The target is the damage-inducible protein DinB from Pseudomonadota.

Target sequence: MNNETLQSLFHYKRWADDELLAALATLDAAQYGEAHHTALRIFNHIHVVDAIFKANLLGERHGFTATNTTETPTLAALHGAVTALDNWLVEYVTTLSPQACNTQIRFQFTDGDQGQMSRAEMLLHLVTHGGYHRGAIGRILVQCGITPPRDTLTTFLHRSEPERRGDAALADDKARP

Starting binder sequence: SKLSREEVDALLNVFFETEEKFPGQGAFEAQDAFFEALLSGQRESFADFLALLDDKVRRRFEAVLR

Structure prediction before any mutation:
Amino acid sequence: MNNETLQSLFHYKRWADDELLAALATLDAAQYGEAHHTALRIFNHIHVVDAIFKANLLGERHGFTATNTTETPTLAALHGAVTALDNWLVEYVTTLSPQACNTQIRFQFTDGDQGQMSRAEMLLHLVTHGGYHRGAIGRILVQCGITPPRDTLTTFLHRSEPERRGDAALADDKARP
Amino acid sequence: SKLSREEVDALLNVFFETEEKFPGQGAFEAQDAFFEALLSGQRESFADFLALLDDKVRRRFEAVLR
């Protein structure tokens, strides 16, 4: 995997995270309190795994003993934390050399099991793991009558770079900034 | 019977800790059955999900569901 593709994936992840948290903000927590709570717990798990892997990528200690927290954050607090970490990840992958991407990292999972992955594999895990769980949150939104964001890499690429479609596709307003 | 918020949180934690150990990793049937049961809010809805699991993984969920 080259650096440009890895960068595109983290721009996509940041966009997908933002889109889903914005959609979750439209869910009436008074009417759909349990669904809202469950969605927050799932997204918080995405964030905690991202934070654990950030520490492991940097060779730093972290305080997590599980892949979620005991308390549930507010949506606003979680959104702020997710945005900050996604911004950090985008900058991190932008600065990685090809050699650093291929470096093997040894780390310990929160259950005590040992792991070893390259930086690139660890970063790819965050993209795929996040997407898997965002899908589960999307199903919750559908059950509550909300259309979830169209959370795919192809959607992201063609919305952020509409010129990919060619001149005929760009004749409509959809293709112009 | 209805799940409490504490039970929902505990079930989610077990799911997040064990999902890579489901039979045939990425087994869509088990994952789909879990979320269908969880969103139902009913303890008895987990029977089909539990039937799909290895004994060791199943016991962890059963400890929460009693």

All structures and mutational effects described here come from computation, not from experiment.

## Design 1: position 12

Leu12, in the binder's first helix, rests against the target's Arg41. When it is mutated to Gln, predicted affinity decreases, and the starting design remains the incumbent. No reliable bound model emerges, so a need for leucine's branched, nonpolar surface is only an inference.

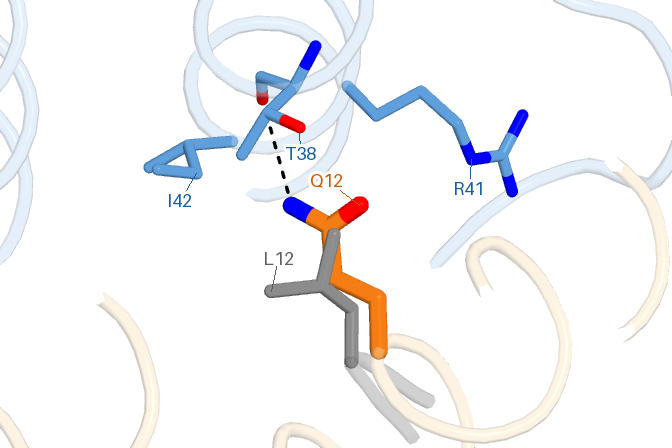
Leu12 to Gln, with the old side chain in gray, the new one in orange and target residues Thr38, Arg41 and Ile42 in blue. These views use one predicted model apiece and draw its polar contacts as dashes; the description keeps to bonds found in a majority of the models.

## Design 2: positions 9 and 39

The mutations are Asp9 to Tyr and Leu39 to Tyr. Asp9 hydrogen-bonds to target His37 and forms a salt bridge with target Arg41, while Leu39, in the binder's second helix, touches target Ile140.

The pair is predicted to weaken binding and is dropped. The binder's placement becomes uncertain; the lost charge or either bulky ring could be responsible.

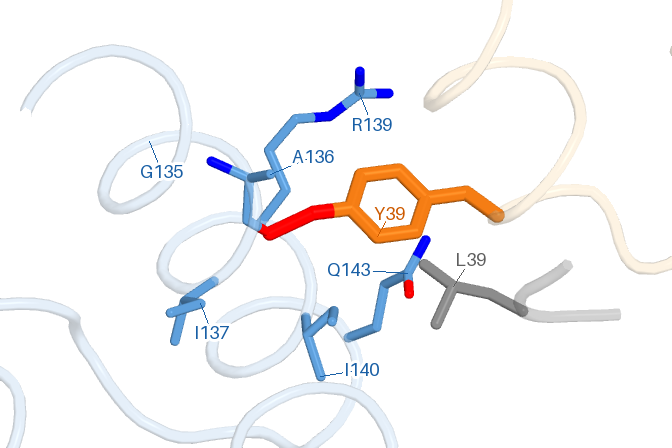
Leu39 to Tyr near target Arg139, Ile140 and Gln143.

## Design 3: positions 15 and 35

This design combines Phe15 to Tyr with Phe35 to Ile. Phe15 only grazes target Tyr132 and His133, and Phe35 lies against target Ala136.

The predicted effect is positive, and the design becomes the incumbent. Ile35 meets target Ile140 and binder Leu39 reaches target Ala35, while Tyr15 remains marginal. A compact aliphatic group may suit this nonpolar patch better than a ring, although neither mutation is tested alone.

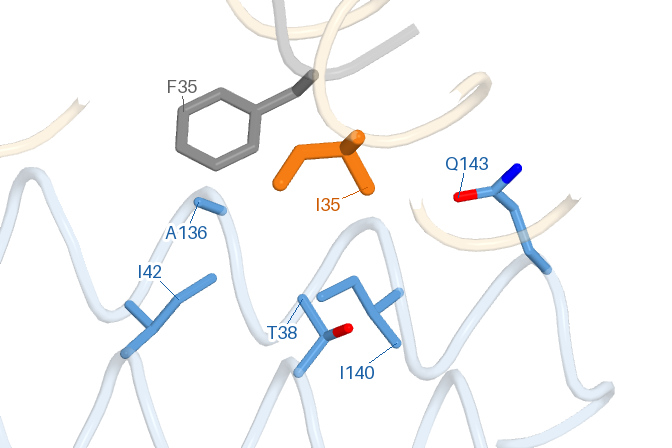
Phe35 to Ile among target Ile42, Ala136 and Ile140.

## Design 4: positions 35 and 39

Ile35 to Met and Leu39 to Gln alter residues that both touch target Ile140. Leu39 also contacts target Ala35 and Gln143.

The design is predicted to bind worse and is set aside. Met35 shifts to target Ile42 and Ala136, and Gln39 retains only target Gln143. Neither now covers Ile140, and exposing that hydrophobic side chain is a plausible cost.

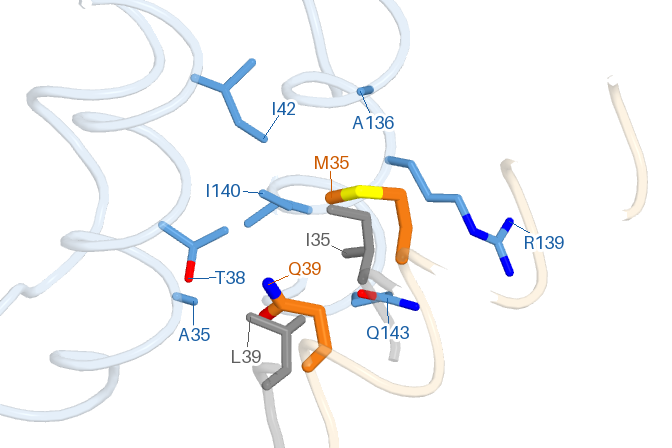
Leu39 to Gln and Ile35 to Met with target Ala35, Ile42, Ala136, Ile140 and Gln143.

## Design 5: position 35

Ile35 to Asp places a carboxylate where the incumbent packs against target Ile140. Predicted affinity decreases sharply, so Ile35 stays. The complex cannot be modelled with confidence, but a likely cause is the price of stripping water from a charge beside a nonpolar surface.

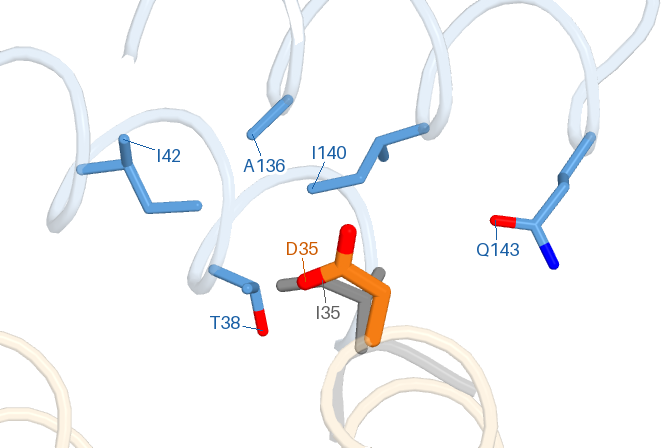
Ile35 to Asp, laid onto the incumbent's pose, near target Ile42, Ala136 and Ile140.

## Design 6: position 16

Phe16 to Glu replaces a ring that sits against target Ile42, His45 and His133. The mutation is predicted to strengthen binding and is carried forward.

Glu16 keeps contact with target His45 and adds packing and a hydrogen bond with Asn68 in a target loop. Nearby, binder Leu12 reaches target Ile42, and binder Asn13 hydrogen-bonds to target Arg41. This largely polar site appears to reward a flexible hydrogen-bond acceptor over aromatic bulk.

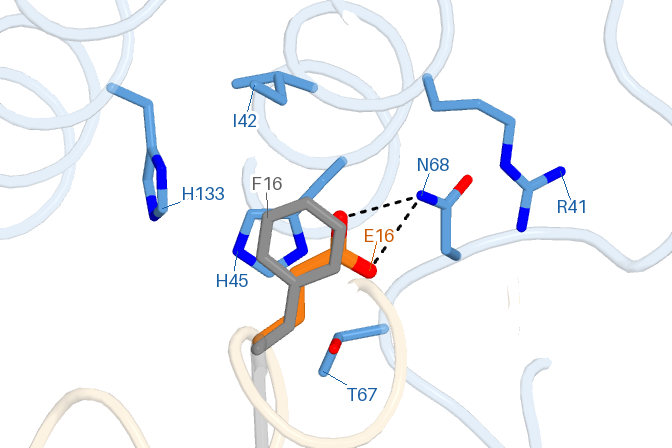
Phe16 to Glu beside target Ile42, His45, Asn68 and His133.

## Design 7: positions 12 and 39

Leu12 to Met accompanies Leu39 to Phe. The former leucine contacts target Arg41 and Ile42, the latter target Ala35, Ile140 and Gln143.

The predicted effect is strongly negative, and the incumbent stands. There is no dependable structure to interpret. Since both replacements are hydrophobic, shape probably matters at one or both sites.

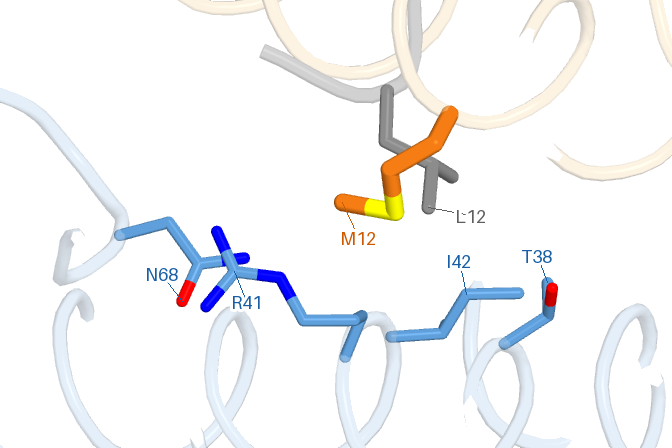
Leu12 to Met near target Thr38, Arg41, Ile42 and Asn68.

## Design 8: positions 16, 28, 31 and 39

The mutations are Glu16 to Phe, Phe28 to Gly, Gln31 to Lys and Leu39 to Gln. On the target, Glu16 engages His45 and Asn68, Phe28 leans on Tyr132, Gln31 hydrogen-bonds to the Tyr132 backbone, and Leu39 covers the patch around Ile140.

Predicted affinity decreases, and none is kept. Phe16 regains its earlier packing but lacks the Asn68 bond, and Gly28 makes no lasting contact. Lys31 preserves the backbone bond, while Gln39 bonds to target Gln143 but leaves target Ala35. Any of these losses could contribute.

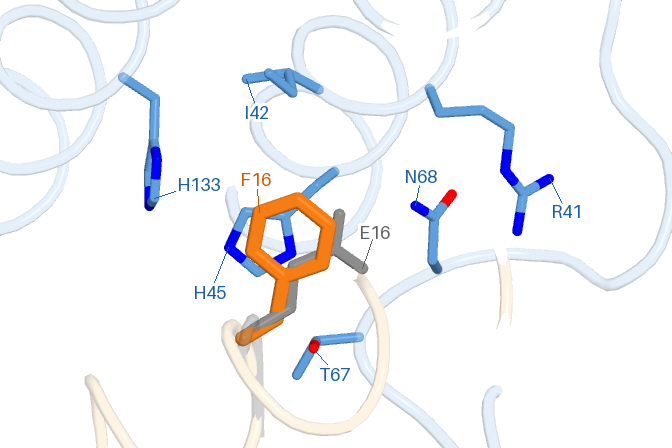
Glu16 to Phe with target Ile42, His45, Asn68 and His133.

## Design 9: positions 16, 28, 31 and 35

Glu16 to Phe and Phe28 to Gly recur, now with Gln31 to Arg and Ile35 to Asp. The first three sites start from the contacts just described, and Ile35 in this incumbent rests on target Ala136 and Arg139.

This design is predicted to bind far worse and is discarded. Phe16 and Gly28 behave as before, Arg31 lacks the bond to the target's Tyr132 backbone, and Asp35 hardly reaches the target. Binder Asp9 also loses its salt bridge. The result agrees with design 5, though Asp35 cannot be singled out here.

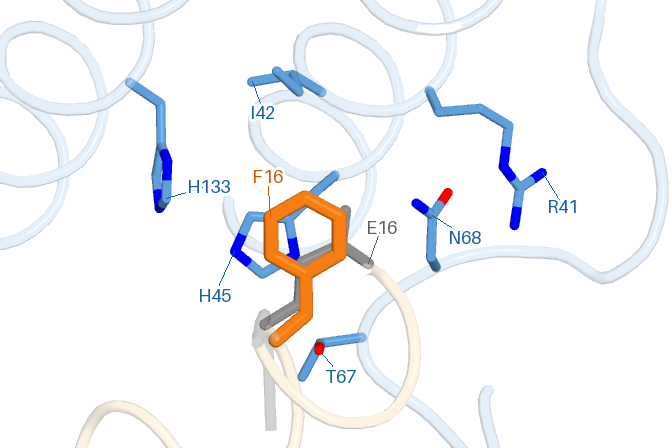
Glu16 to Phe near target Arg41, His45, Asn68 and His133.

## Design 10: positions 16 and 35

Glu16 to Tyr changes the partner of target His45 and Asn68, and Ile35 to Leu changes that of target Ala136 and Arg139. Together they are predicted to weaken binding greatly, leaving the incumbent in place.

Leu35 keeps the same neighbours. Tyr16 touches target His45, Asn68 and His133 without the Asn68 hydrogen bond, and binder Asn13 and Glu19 lose bonds to target Arg41 and His45, respectively. The ring may disturb this polar network, although altered branching at position 35 could also matter.

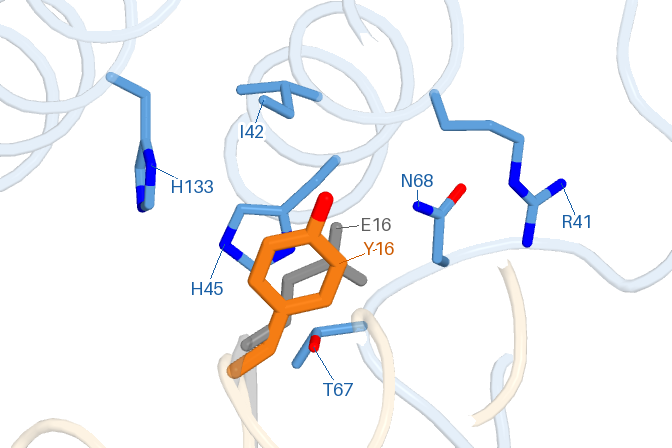
Glu16 to Tyr beside target His45, Asn68 and His133.

## Design 11: positions 36 and 39

Glu36 to Asp shortens a side chain that forms a salt bridge with target Arg139. Leu39 to Met lengthens one that touches target Ala35, Ile140 and Gln143.

Predicted affinity increases, and both mutations enter the incumbent. Asp36 holds the salt bridge and adds a hydrogen bond to target Gln143, while Met39 retains leucine's partners. The gain may reflect the added bond, a closer fit of the flexible methionine, or both.

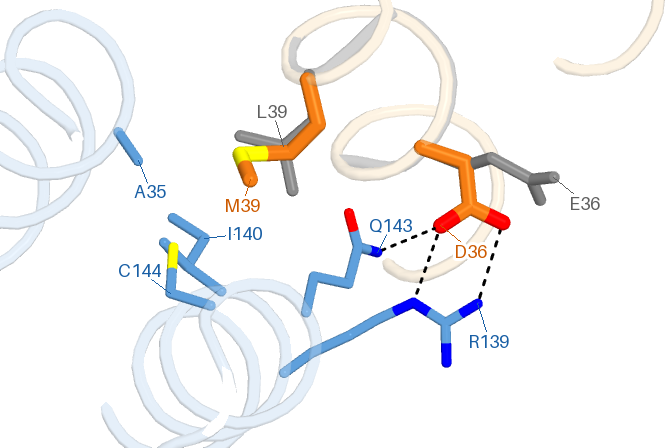
Leu39 to Met and Glu36 to Asp with target Ala35, Arg139, Ile140 and Gln143.

## Design 12: positions 13, 19, 32 and 36

This design carries Asn13 to Tyr, Glu19 to Arg, Asp32 to Ser and Asp36 to Asn. Asn13 now only brushes the target, Glu19 hydrogen-bonds to target His45, His129 and His133, and both aspartates pair with target Arg139.

The predicted effect is large and negative, and all four are dropped. No trustworthy bound arrangement is found. Removing carboxylates from both the histidine cluster and Arg139 is a reasonable, unconfirmed explanation.

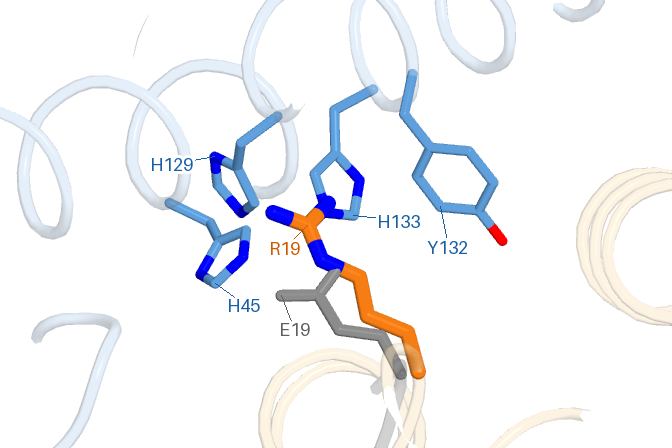
Glu19 to Arg, laid onto the incumbent's pose, with target His45, His129, Tyr132 and His133.

## Design 13: positions 2, 20, 26 and 45

Lys2 to Arg, Glu20 to Ser, Gly26 to Val and Ser45 to Ala all replace binder residues without persistent target contacts. The design is predicted to bind better and becomes the incumbent.

The backbone of Val26, in a binder loop, hydrogen-bonds to target Tyr132. Ser20 skims target Asp111, against which binder Lys21 now packs; Arg2 and Ala45 remain unengaged. Valine may steady the loop, and removing Glu20 may ease repulsion from Asp111, but the contributions cannot be separated.

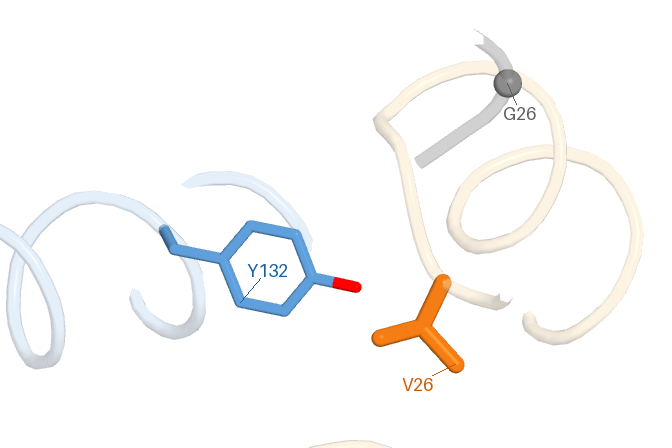
Gly26 to Val beside target Tyr132, with the old binder laid onto the new pose.

## Design 14: position 31

Gln31 to Lys is now made alone. The glutamine packs against target Tyr132 and Ala136 and hydrogen-bonds to the Tyr132 backbone.

Predicted affinity decreases steeply, and Gln31 is retained. Lys31 keeps the backbone bond but leaves Ala136. Bonds from binder Val26 to target Tyr132 and from binder Glu19 to target His129 also disappear, suggesting that the longer, charged side chain unsettles its surroundings.

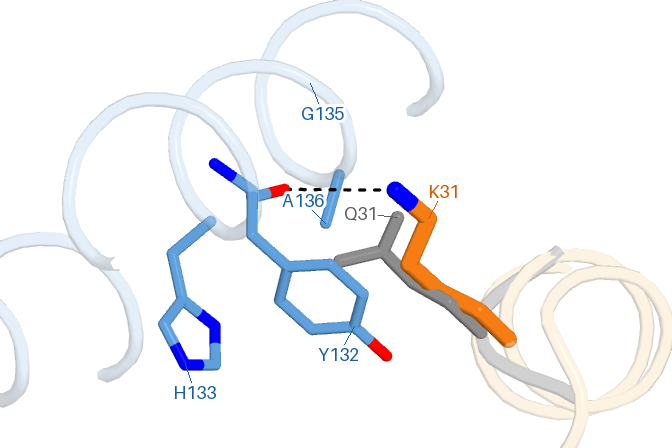
Gln31 to Lys near target Tyr132, His133 and Ala136.

## Design 15: positions 5, 9, 12 and 19

The binder's first helix receives Arg5 to Ser, Asp9 to Ala, Leu12 to Asp and Glu19 to Asp. Arg5 forms a salt bridge with target Glu34 and bonds to the backbone of target Gly33. Asp9 and Leu12 both meet target Arg41, and Glu19 engages the target's histidine cluster.

The set is predicted to weaken binding severely and is not adopted. The binder has no well-defined placement, plausibly because anchors along the whole helix are removed or shortened at once.

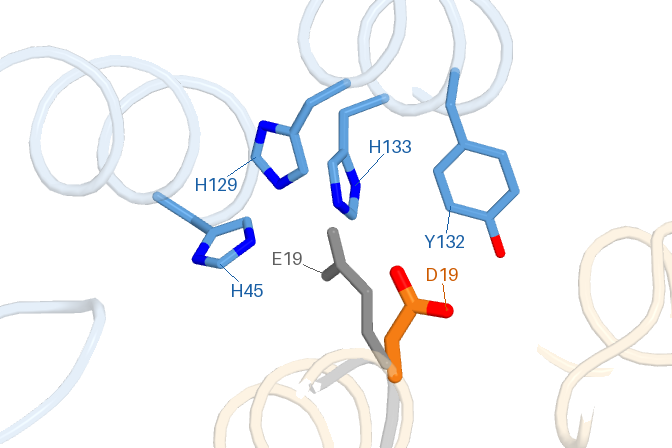
Glu19 to Asp, laid onto the incumbent's pose, near target His45, His129 and His133.

## Design 16: positions 13 and 31

Asn13 to Gly is paired with Gln31 to His. Asn13 lightly touches target Arg41 and Asn68, while Gln31 contacts target Tyr132 and Ala136.

The design is predicted to bind much worse, so the incumbent holds. His31 preserves the packing but not the bond to the Tyr132 backbone, and Gly13 makes no stable contact. The missing bond may matter, as may glycine's tendency to loosen a helix.

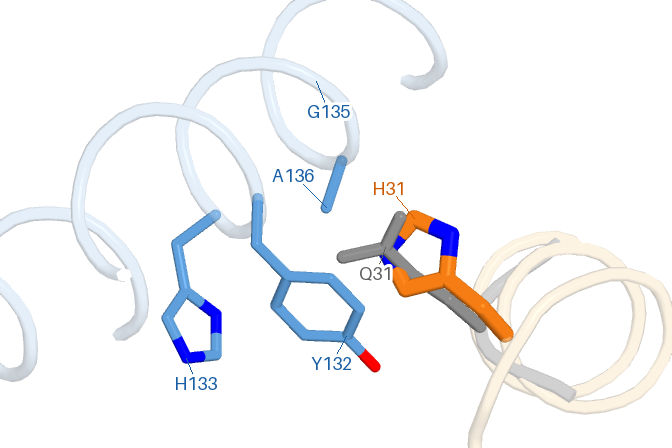
Gln31 to His with target Tyr132, His133 and Ala136.

## Design 17: positions 36 and 39

The mutations are Asp36 to Asn and Met39 to Gln. Asp36 engages target Arg139 and Gln143, and Met39 lies across target Ala35, Ile140 and Gln143.

The predicted effect is negative, and neither is kept. Asn36 hydrogen-bonds to both partners but cannot form a salt bridge. Gln39 gains a bond to target Gln143 and loses target Ala35. Neutral hydrogen bonds seem not to repay the lost charge pairing and nonpolar contact.

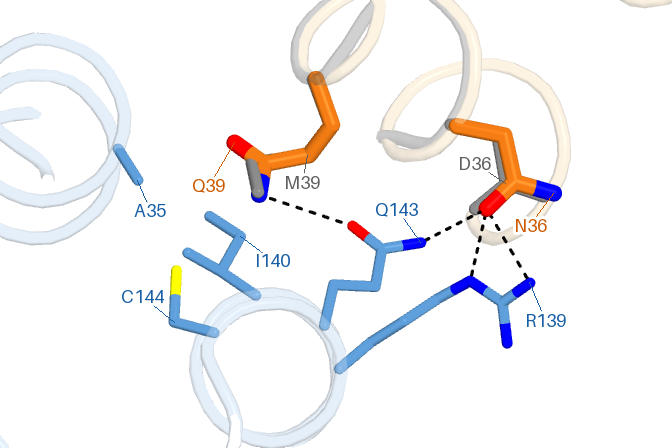
Met39 to Gln and Asp36 to Asn with target Ala35, Arg139, Ile140 and Gln143.

## What the predictions favor

Design 13 is the best overall and is predicted to bind far better than the start, through a confidently modelled interface. It carries Lys2 to Arg, Phe15 to Tyr, Phe16 to Glu, Glu20 to Ser, Gly26 to Val, Phe35 to Ile, Glu36 to Asp, Leu39 to Met and Ser45 to Ala.

Final binder sequence: SRLSREEVDALLNVYEETESKFPGQVAFEAQDAFIDALMSGQREAFADFLALLDDKVRRRFEAVLR

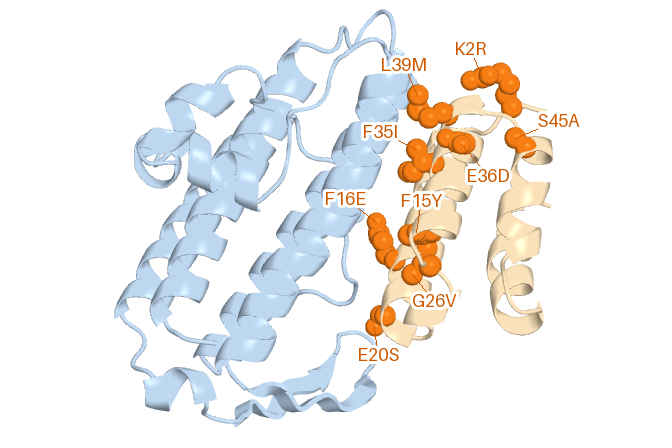
The final complex, with the target in pale blue, the binder in pale orange and side chains that differ from the start as orange spheres.

On the binder's first helix, the predictions favor complementary charges around a leucine: Arg5 for target Glu34, Asp9 for target Arg41, and Leu12 against target Arg41 and Ile42. Further along, they favor glutamates at 16 and 19, facing target Asn68 and the cluster of His45, His129 and His133. Single mutations support Leu12 and Glu16; the others rest on modelled contacts and combined changes.

Around target Tyr132, the favored binder presents Tyr15, the Val26 backbone, Phe28 and especially the neutral amide of Gln31. Its second helix then offers Asp32 and Asp36 to target Arg139, and the medium-sized nonpolar Ile35 and Met39 to the patch around target Ile140.

The predictions disfavor Gln at binder position 12, Phe at 16, Lys at 31 and Asp at 35. Less certainly, because the mutations come in combination, they also argue against Tyr at 16, Arg or His at 31, Gln or aromatic rings at 39, and removing the carboxylates at 9, 19, 32 and 36.